An alanine in a loop of cystatin-B, flanked by a valine and a glycine, gives the target site its most distinctive feature: a small nonpolar patch with accessible backbone. The binder is a nanobody whose complementarity-determining regions (CDRs) meet this loop and nearby strands, while its framework lies against the target's C-terminal end.

Target sequence: MSDVICGGWSKTKKADEQTQKICENVKNQVEKEPQKNYAEFHAVEYRSQVVAGINYLIKVHVGGTNYLHLMVLHELPCNAGQEVVTGVQEHHHKDDPLVPF

Starting nanobody: QVQLVESGGGLVQAGGSLRLSCAASGSISDLYSIGWYRQAPGKQREVVATSYSDGSTGYADSVKGRFTISRDNDKNTVDLQMNNLKPEDTADYYCRAIELLRGRGAKFYWGQGTQVTVSS

Structure prediction before any mutation:
């Protein structure tokens, strides 16, 4: 993907295999809240931002009409390349735009 | 532990300018990020501008070109210069910091907020 802008957010793109892998890597962090256990966790769309690592904003389908918006930081390799959930918004719908939070 | 205190909010006419300041009780140089968020009545909180530890900055599309974030590591402050204000910029503005932990995790710090009202 060559449209990532340093400091800026990319346009919304379709999720790909890498996006889904990011989602699976952070699923347990998202489910840390009591009463969360998502049977479906499918990345649909994303935006990215290159700043001290890469921030991802991902739309995740979790069943029915329910979607999450996730903020995930992928740290630079010099910081062990960790993926950290920095925010979760629940109760989104399919056509809700991805707005960084 | 870091405490964040915002100041500089108020009432301003559309087209005007306002400068917000976030004062931290401790060093900000080791934080992953520190920046400004806003929440308008009935809307979800959104990021406005962020200063990152590598010196880079990020801006929401809606404020790019109008707002400028700046940090002062010596004073432990992060300011948001807001120019060409519009009524849709009306919101509570919050300072937020992220400290990355060893292992998987982060600490989040929030200020109490400062109100900005832009009259039409």
């Amino acid at each position: 993907m060559s449209d990532v802008i340093c400091g800026g957010w990319s346009k919304t793109k379709k999720a790909d295999e890498q996006t889904q892998k990011i989602c699976e890597n952070v699923k347990n962090q998202v489910e840390k809240e009591p009463q969360k256990n998502y049977a479906e966790f499918h990345a649909v769309e994303y935006r990215s931002q290159v700043v001290a690592g890469i921030n991802y904003l991902i739309k995740v389908h979790v069943g029915g009409t329910n979607y999450l918006h996730l903020m995930v930081l992928h740290e630079l390799p010099c910081n062990a390349g960790q993926e950290v959930v920095t925010g979760v918004q629940e109760h989104h719908h399919k056509d809700d735009p991805l707005v960084p939070f | 532990q870091v405490q964040l205190v915002e100041s500089g909010g108020g009432l301003v006419q559309a087209g005007g300018s306002l400068r917000l300041s976030c004062a931290a009780s401790g060093s900000i140089s080791d934080l992953y990020s520190i920046g400004w968020y806003r929440q308008a009545p009935g809307k979800q909180r959104e990021v406005v501008a962020t200063s990152y530890s590598d010196g880079s900055t990020g801006y929401a599309d809606s404020v790019k070109g109008r707002f400028t974030i700046s940090r002062d590591n010596d004073k432990n402050t992060v300011d948001l210069q807001m120019n060409n204000l519009k009524p849709e910029d009306t919101a509570d503005y919050y300072c937020r910091a992220i400290e990355l932990l060893r292992g998987r995790g982060a600490k989040f710090y929030w200020g109490q907020g400062t109100q900005v009202t832009v009259s039409s």

All structures and outcomes are computed predictions, with no experimental confirmation. Numbering runs sequentially along each chain and follows no antibody scheme. Each step mutates the working design, the best binder so far, and mutations are retained only where stated.

## Step 1: Y32F+S53A

The binder's Tyr32 (CDR1) hydrogen-bonds to the backbone of target Val51 and rests against Ala52 and Leu73, while Ser53 (CDR2) grazes target Ala52. Predicted engagement of the target wanes sharply with Y32F+S53A. No reliable binding arrangement emerges, so the lost tyrosine hydroxyl cannot be separated from the lost serine hydroxyl as a cause.

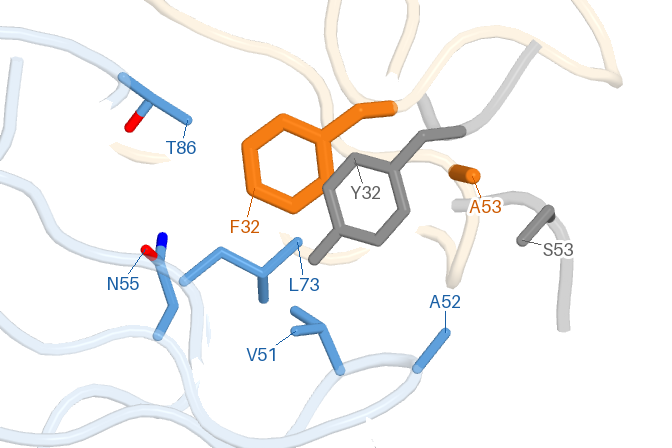
Y32F+S53A near target Val51, Ala52 and Leu73, with old side chains gray, new ones orange and target residues blue. These views use one predicted model apiece and draw its polar contacts as dashes; a bond that most other predictions lack is treated as absent in the text.

## Step 2: D54S+Y59A

In CDR2, Asp54 contacts target Ala52 and hydrogen-bonds to its backbone, while Tyr59 brushes target Gly7. In a word, the prediction is worse. The variant cannot be placed reliably. Serine may be too short to keep the bond, although Y59A could also contribute.

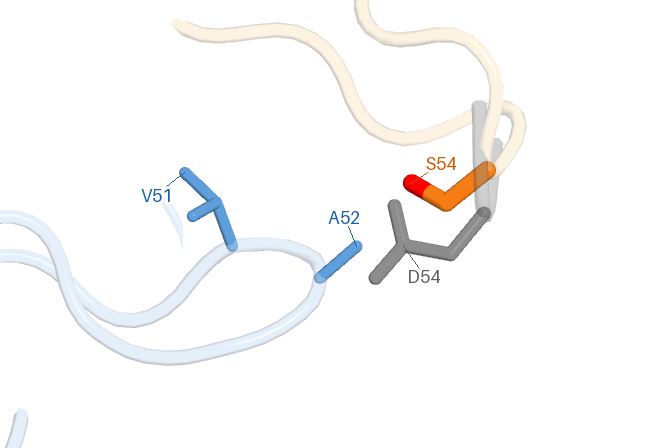
D54S beside target Val51 and Ala52.

## Step 3: S56V

Ser56 in CDR2 lightly contacts target Val51 and Ala52. Carrying S56V, the binder forms a weaker predicted interaction than the working design. Its placement is uncertain, but a branched, nonpolar side chain apparently cannot replace the small, polar serine, even beside nonpolar target residues.

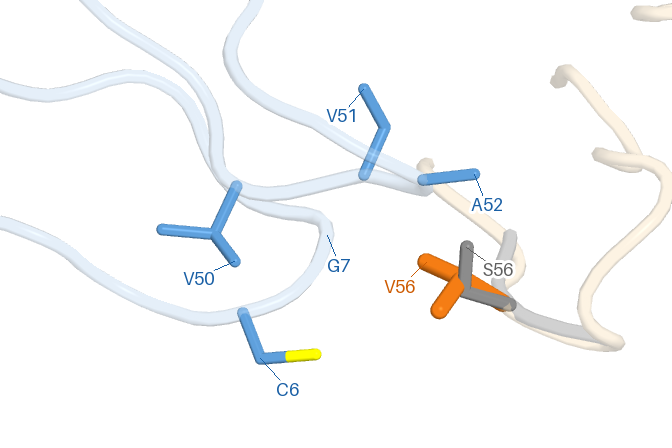
S56V near target Gly7, Val51 and Ala52.

## Step 4: S53Y

The binder's Ser53 only just reaches target Ala52. Predicted engagement intensifies with S53Y, which joins the working design.

Tyr53 lies against target Ala52 and hydrogen-bonds to Asn79. Its ring probably covers the alanine's methyl group while carrying a hydroxyl farther than serine can. Nearby, Tyr32 shifts its hydrogen bond to the backbone of target Ala52, Tyr52 gains contact with that alanine, and the Gly105 backbone bonds to target Gln82. These gains appear to outweigh two lost hydrogen bonds, from Tyr52 to target Gln49 and from Asp54 to target Ala52.

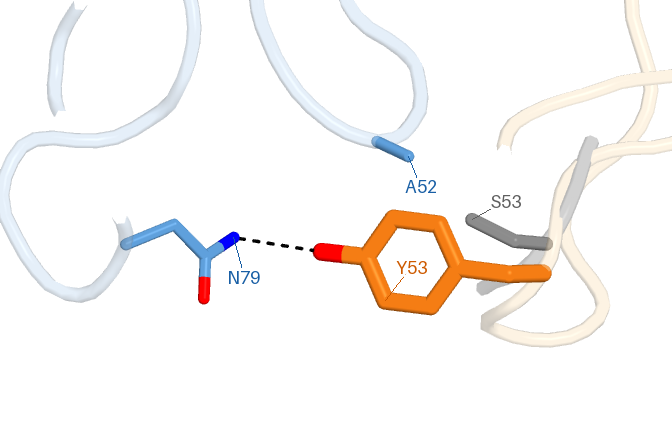
S53Y with target Ala52 and Asn79.

## Step 5: S56Y+G105R

The binder's Ser56 skims target Val51 and Ala52, and Gly105 (CDR3) bonds through its backbone to target Gln82. In short, the prediction is far worse. No dependable complex results. Either enlarged side chain may crowd its surroundings.

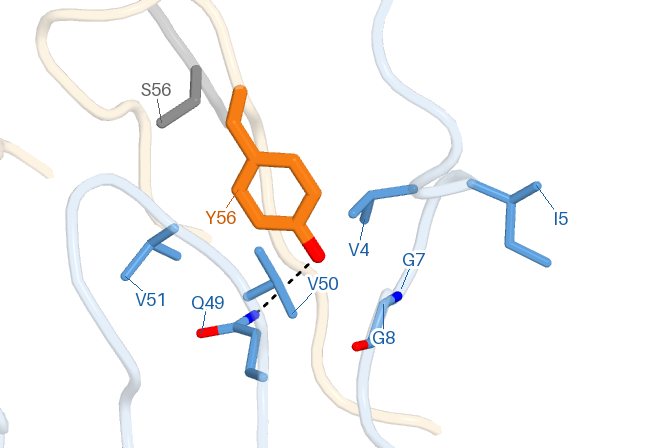
S56Y near target Gly7, Gln49 and Val51.

## Step 6: Y52D+G105A

Tyr52 (CDR2) covers target Val51 and Ala52 and hydrogen-bonds to Asn55, while Gly105 bonds to target Gln82. Carrying Y52D+G105A, the binder is predicted to interact far more weakly. Its position is unresolved. A short, charged side chain probably suits the nonpolar patch poorly, though G105A may share responsibility.

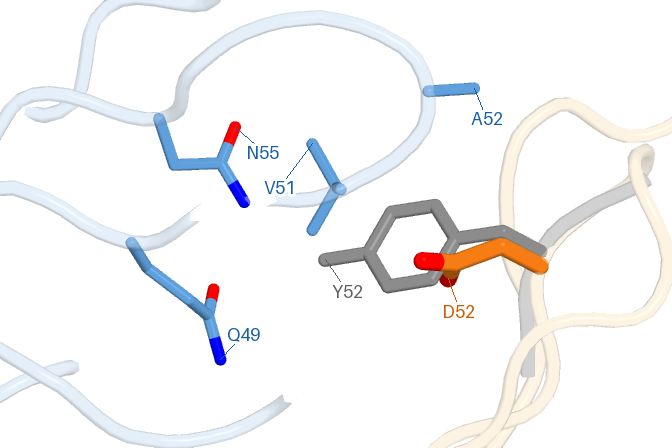
Y52D with target Val51, Ala52 and Asn55.

## Step 7: Y52H+S56F

The binder's Tyr52 and, marginally, Ser56 both meet target Val51 and Ala52. Modelled engagement falls steeply with Y52H+S56F. The new contacts are uncertain. Histidine may cover too little of the patch, or phenylalanine may need too much room.

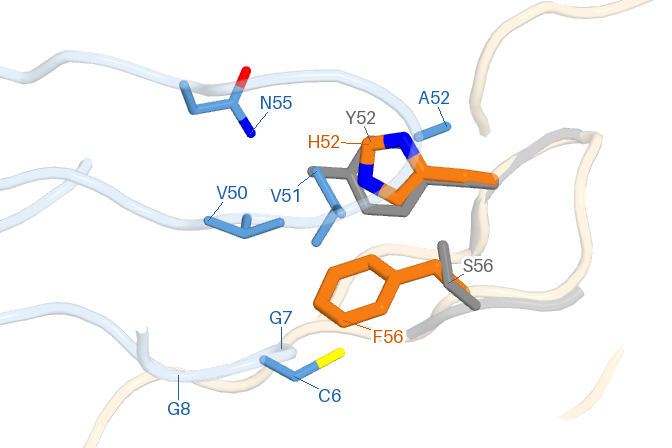
Y52H+S56F overlaid on the earlier pose, near target Val51, Ala52 and Asn55.

## Step 8: Y52F+R104Y

The binder's Tyr52 hydrogen-bonds to target Asn55, while Arg104 (CDR3) grazes target Gln82. Put briefly, the computed result is much worse. No trustworthy arrangement is found. Phenylalanine keeps the ring, so the missing hydroxyl may matter, but R104Y confounds that inference.

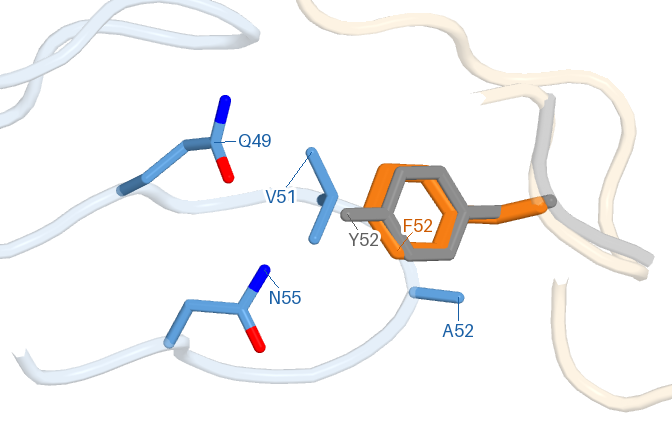
Y52F overlaid on the earlier pose, with target Val51, Ala52 and Asn55.

## Step 9: Y32H+T57I

The binder's Tyr32 contacts target Ala52 and Leu73 and bonds to the alanine's backbone. Thr57 (CDR2) brushes target Gly7 and Val51. Carrying Y32H+T57I, the binder forms a stronger predicted interaction and becomes the working design. His32 keeps only the Leu73 contact, and Ile57 is as peripheral as threonine, so the contacts do not explain the gain.

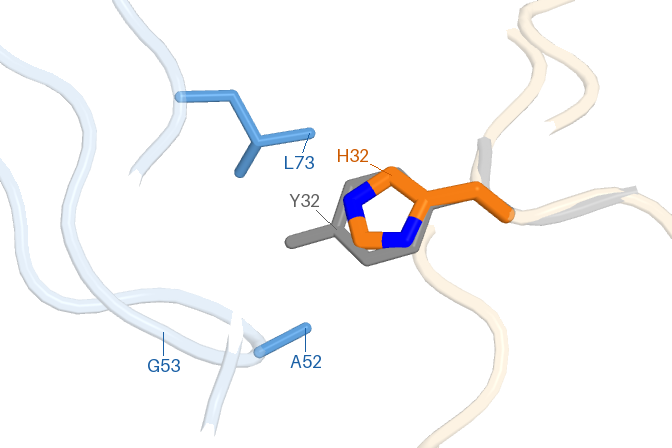
Y32H beside target Ala52, Gly53 and Leu73.

## Step 10: Y52V+R104S

The binder's Tyr52 spans target Val51, Ala52 and Asn55, while Arg104 scarcely reaches target Gln82. Predicted engagement drops markedly with Y52V+R104S. The binding geometry is unresolved. Valine is nonpolar but lacks tyrosine's reach and hydroxyl, a plausible cause that is not isolated from R104S.

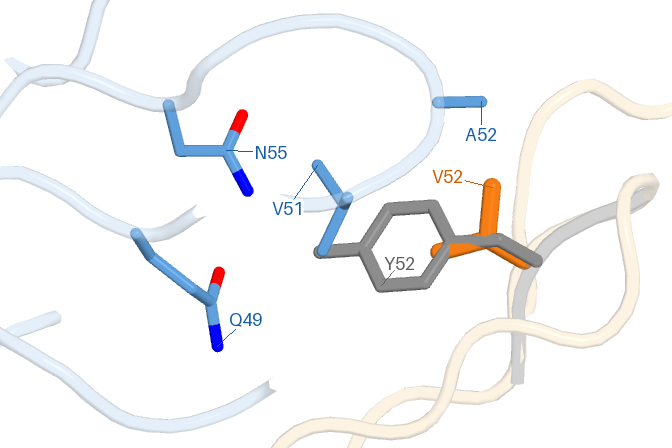
Y52V with target Val51, Ala52 and Asn55.

## Step 11: H32Y+D54N

The binder's His32 rests against target Leu73, and Asp54 against target Ala52. In a word, the prediction is better, and both mutations are retained.

Tyr32 recovers its packing on target Ala52 and its bond to that backbone. Asn54 keeps the alanine contact, while Ser56 loses a hydrogen bond to the same backbone. The restored tyrosine may help, as may removing a charge beside a nonpolar patch, but neither is tested alone.

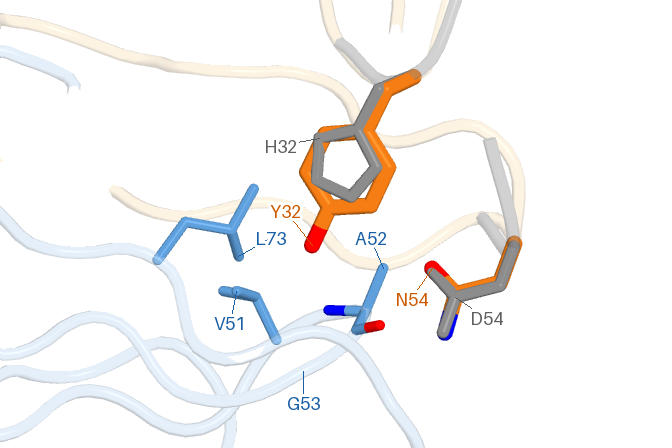
H32Y+D54N near target Val51, Ala52 and Leu73.

## Step 12: G58N+G103N

Gly58 (CDR2) lightly contacts target Gly7 and Gln49, and Gly103 (CDR3) skims target Gln82. Carrying G58N+G103N, the binder has a far weaker modelled interaction than the working design.

Asn58 hydrogen-bonds to target Gln49 and the Gly7 backbone, Asn54 gains a bond to the target's Val51 backbone, and Asn103 stays marginal. However, three framework links disappear: the Arg45 backbone bond to target Gln89, the backbone pairing of Val47 with target Pro100, and the Asp61 salt bridge to target Arg47. The local gains may come at the cost of unseating the framework.

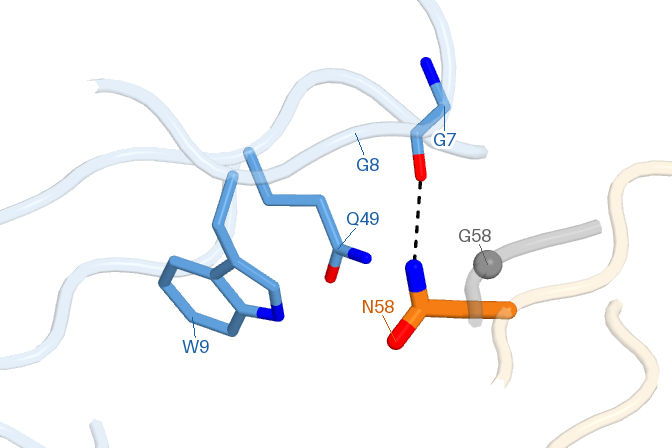
G58N with target Gly7, Trp9 and Gln49.

## Step 13: Y52R

The binder's Tyr52 lies over target Val51 and Ala52 and bonds to Asn55. Predicted engagement wanes greatly with Y52R. No reliable placement remains. This single mutation suggests that a flexible, charged side chain cannot substitute for the ring and its hydroxyl.

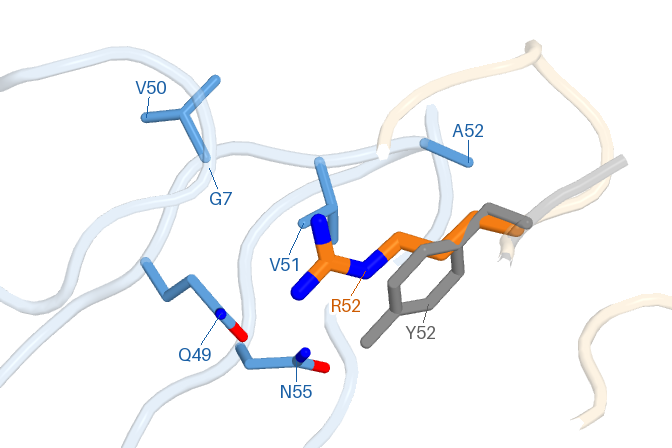
Y52R overlaid on the earlier pose, near target Val51, Ala52 and Asn55.

## Step 14: Y52D+G58Y

The binder's Tyr52 contacts target Val51, Ala52 and Asn55, while Gly58 grazes target Gly7 and Gln49. In brief, the prediction is far worse. New contacts cannot be assigned confidently. Losing the ring at 52, adding bulk at 58, or both may be responsible.

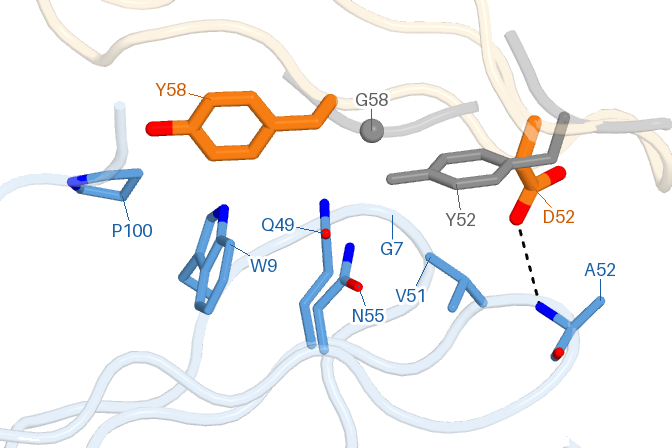
Y52D+G58Y near target Gly7, Gln49, Val51 and Asn55.

## Step 15: Y32D+N54D

The binder's Tyr32 and Asn54 both touch target Ala52, with the tyrosine also bonding to its backbone and contacting target Leu73. Carrying Y32D+N54D, the binder is expected to interact much more weakly. Its placement is uncertain. Because earlier working designs tolerate Asp54, exchanging the ring at 32 for a charge is the likelier cause.

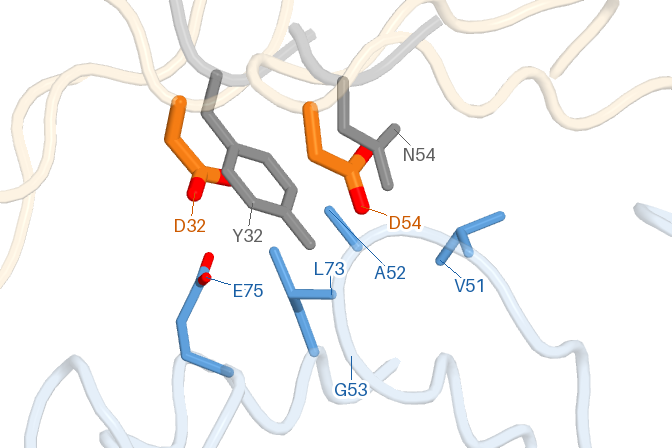
Y32D+N54D with target Ala52, Leu73 and Glu75.

## Step 16: N54M+I57Q

The binder's Asn54 sits against target Ala52, and Ile57 brushes target Gly7. Computed engagement declines sharply with N54M+I57Q. Both new residues make only glancing contact, and Tyr52 and Tyr53 lose their packing on target Ala52. The pair of mutations probably disturbs how CDR2 fits around the alanine.

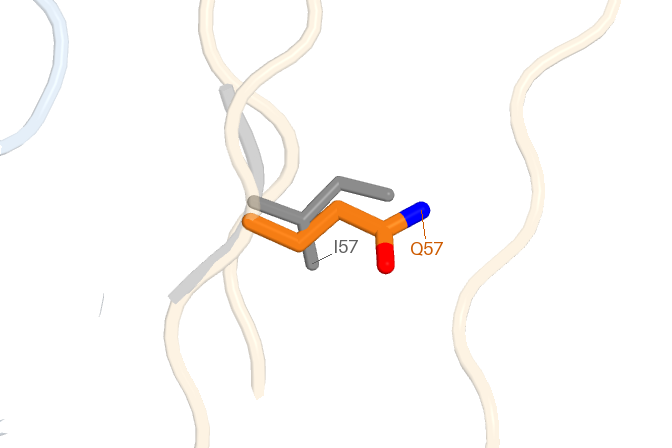
I57Q, with no target residue close enough to be drawn.

## Step 17: S56G+G105D

The binder's Ser56 now rests against target Val51, and the Gly105 backbone bonds to target Gln82. Summed up, the prediction is much worse. Neither replacement holds a steady contact. Arg104 gains packing and a backbone bond with target Gln82, and Gln44 bonds to target Gln89, but these apparently do not compensate.

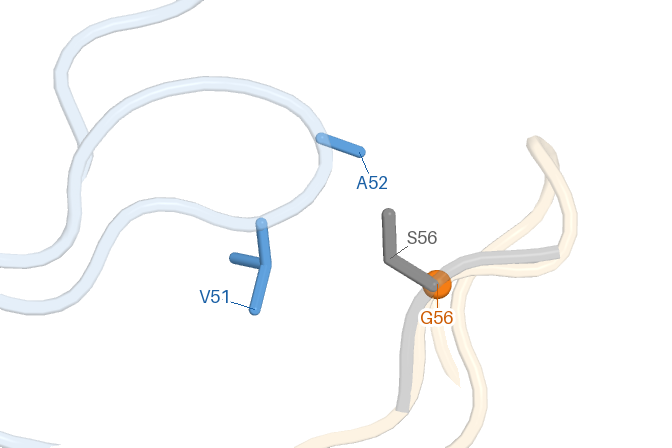
S56G beside target Val51 and Ala52.

## Step 18: Y52R+S56K

The binder's Tyr52 and Ser56 share target Val51, and the tyrosine also reaches target Ala52 and Asn55. Carrying Y52R+S56K, the binder forms a far weaker predicted interaction. No dependable arrangement emerges. Y52R is already damaging alone, so lysine's contribution is unknown.

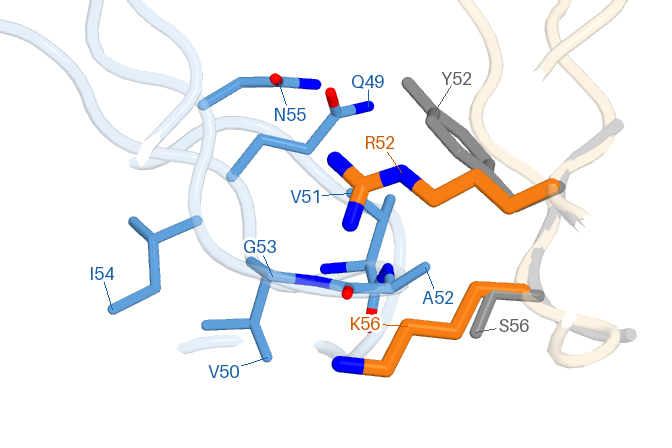
Y52R+S56K overlaid on the earlier pose, near target Val51, Ala52 and Asn55.

## What the predictions favor

The best design comes from step 11 and differs from the start by S53Y+D54N+T57I. Its predicted binding is far better than the starting nanobody's, and its interface is modelled with moderate confidence.

Final nanobody: QVQLVESGGGLVQAGGSLRLSCAASGSISDLYSIGWYRQAPGKQREVVATSYYNGSIGYADSVKGRFTISRDNDKNTVDLQMNNLKPEDTADYYCRAIELLRGRGAKFYWGQGTQVTVSS

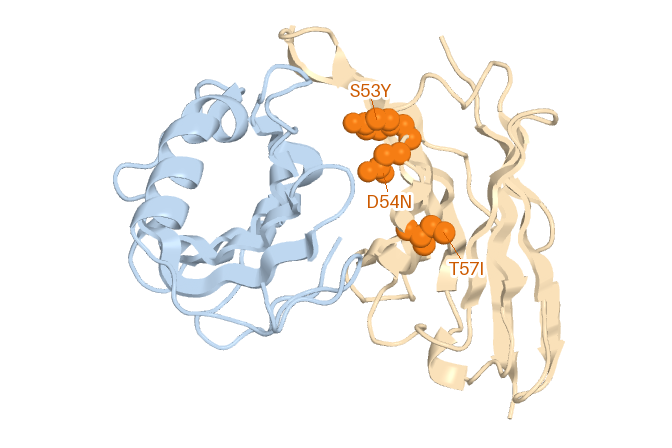
The final complex, with the target pale blue, the binder pale orange and side chains that differ from the start as orange spheres.

The predictions favor surrounding target Ala52 with tyrosines at binder positions 32, 52 and 53, each combining ring packing with a hydrogen bond. Tyr53 is the only gain isolated by a single mutation. Every variant lacking Tyr52 fares far worse, whereas position 32 accepts histidine alongside T57I. Asn54 and Ile57 suit the design, although their individual contributions are unresolved, and serine is preferred at 56.

Elsewhere, the binder's Arg96, Ile98 and Phe108 meet target Thr86, and Leu100 meets target Leu73 and Glu75. Framework Tyr37 and Val47 supply nonpolar contact with target Phe101, while Gln44, Arg45 and Asp61 add polar links. These positions are untested by mutation.

The predictions argue against charged replacements for Tyr52 and probably Tyr32, and against bulk at 56. More tentatively, since the evidence comes from paired mutations, they favor keeping glycine at 58 and 105 and avoiding new loop hydrogen bonds that cost framework contacts.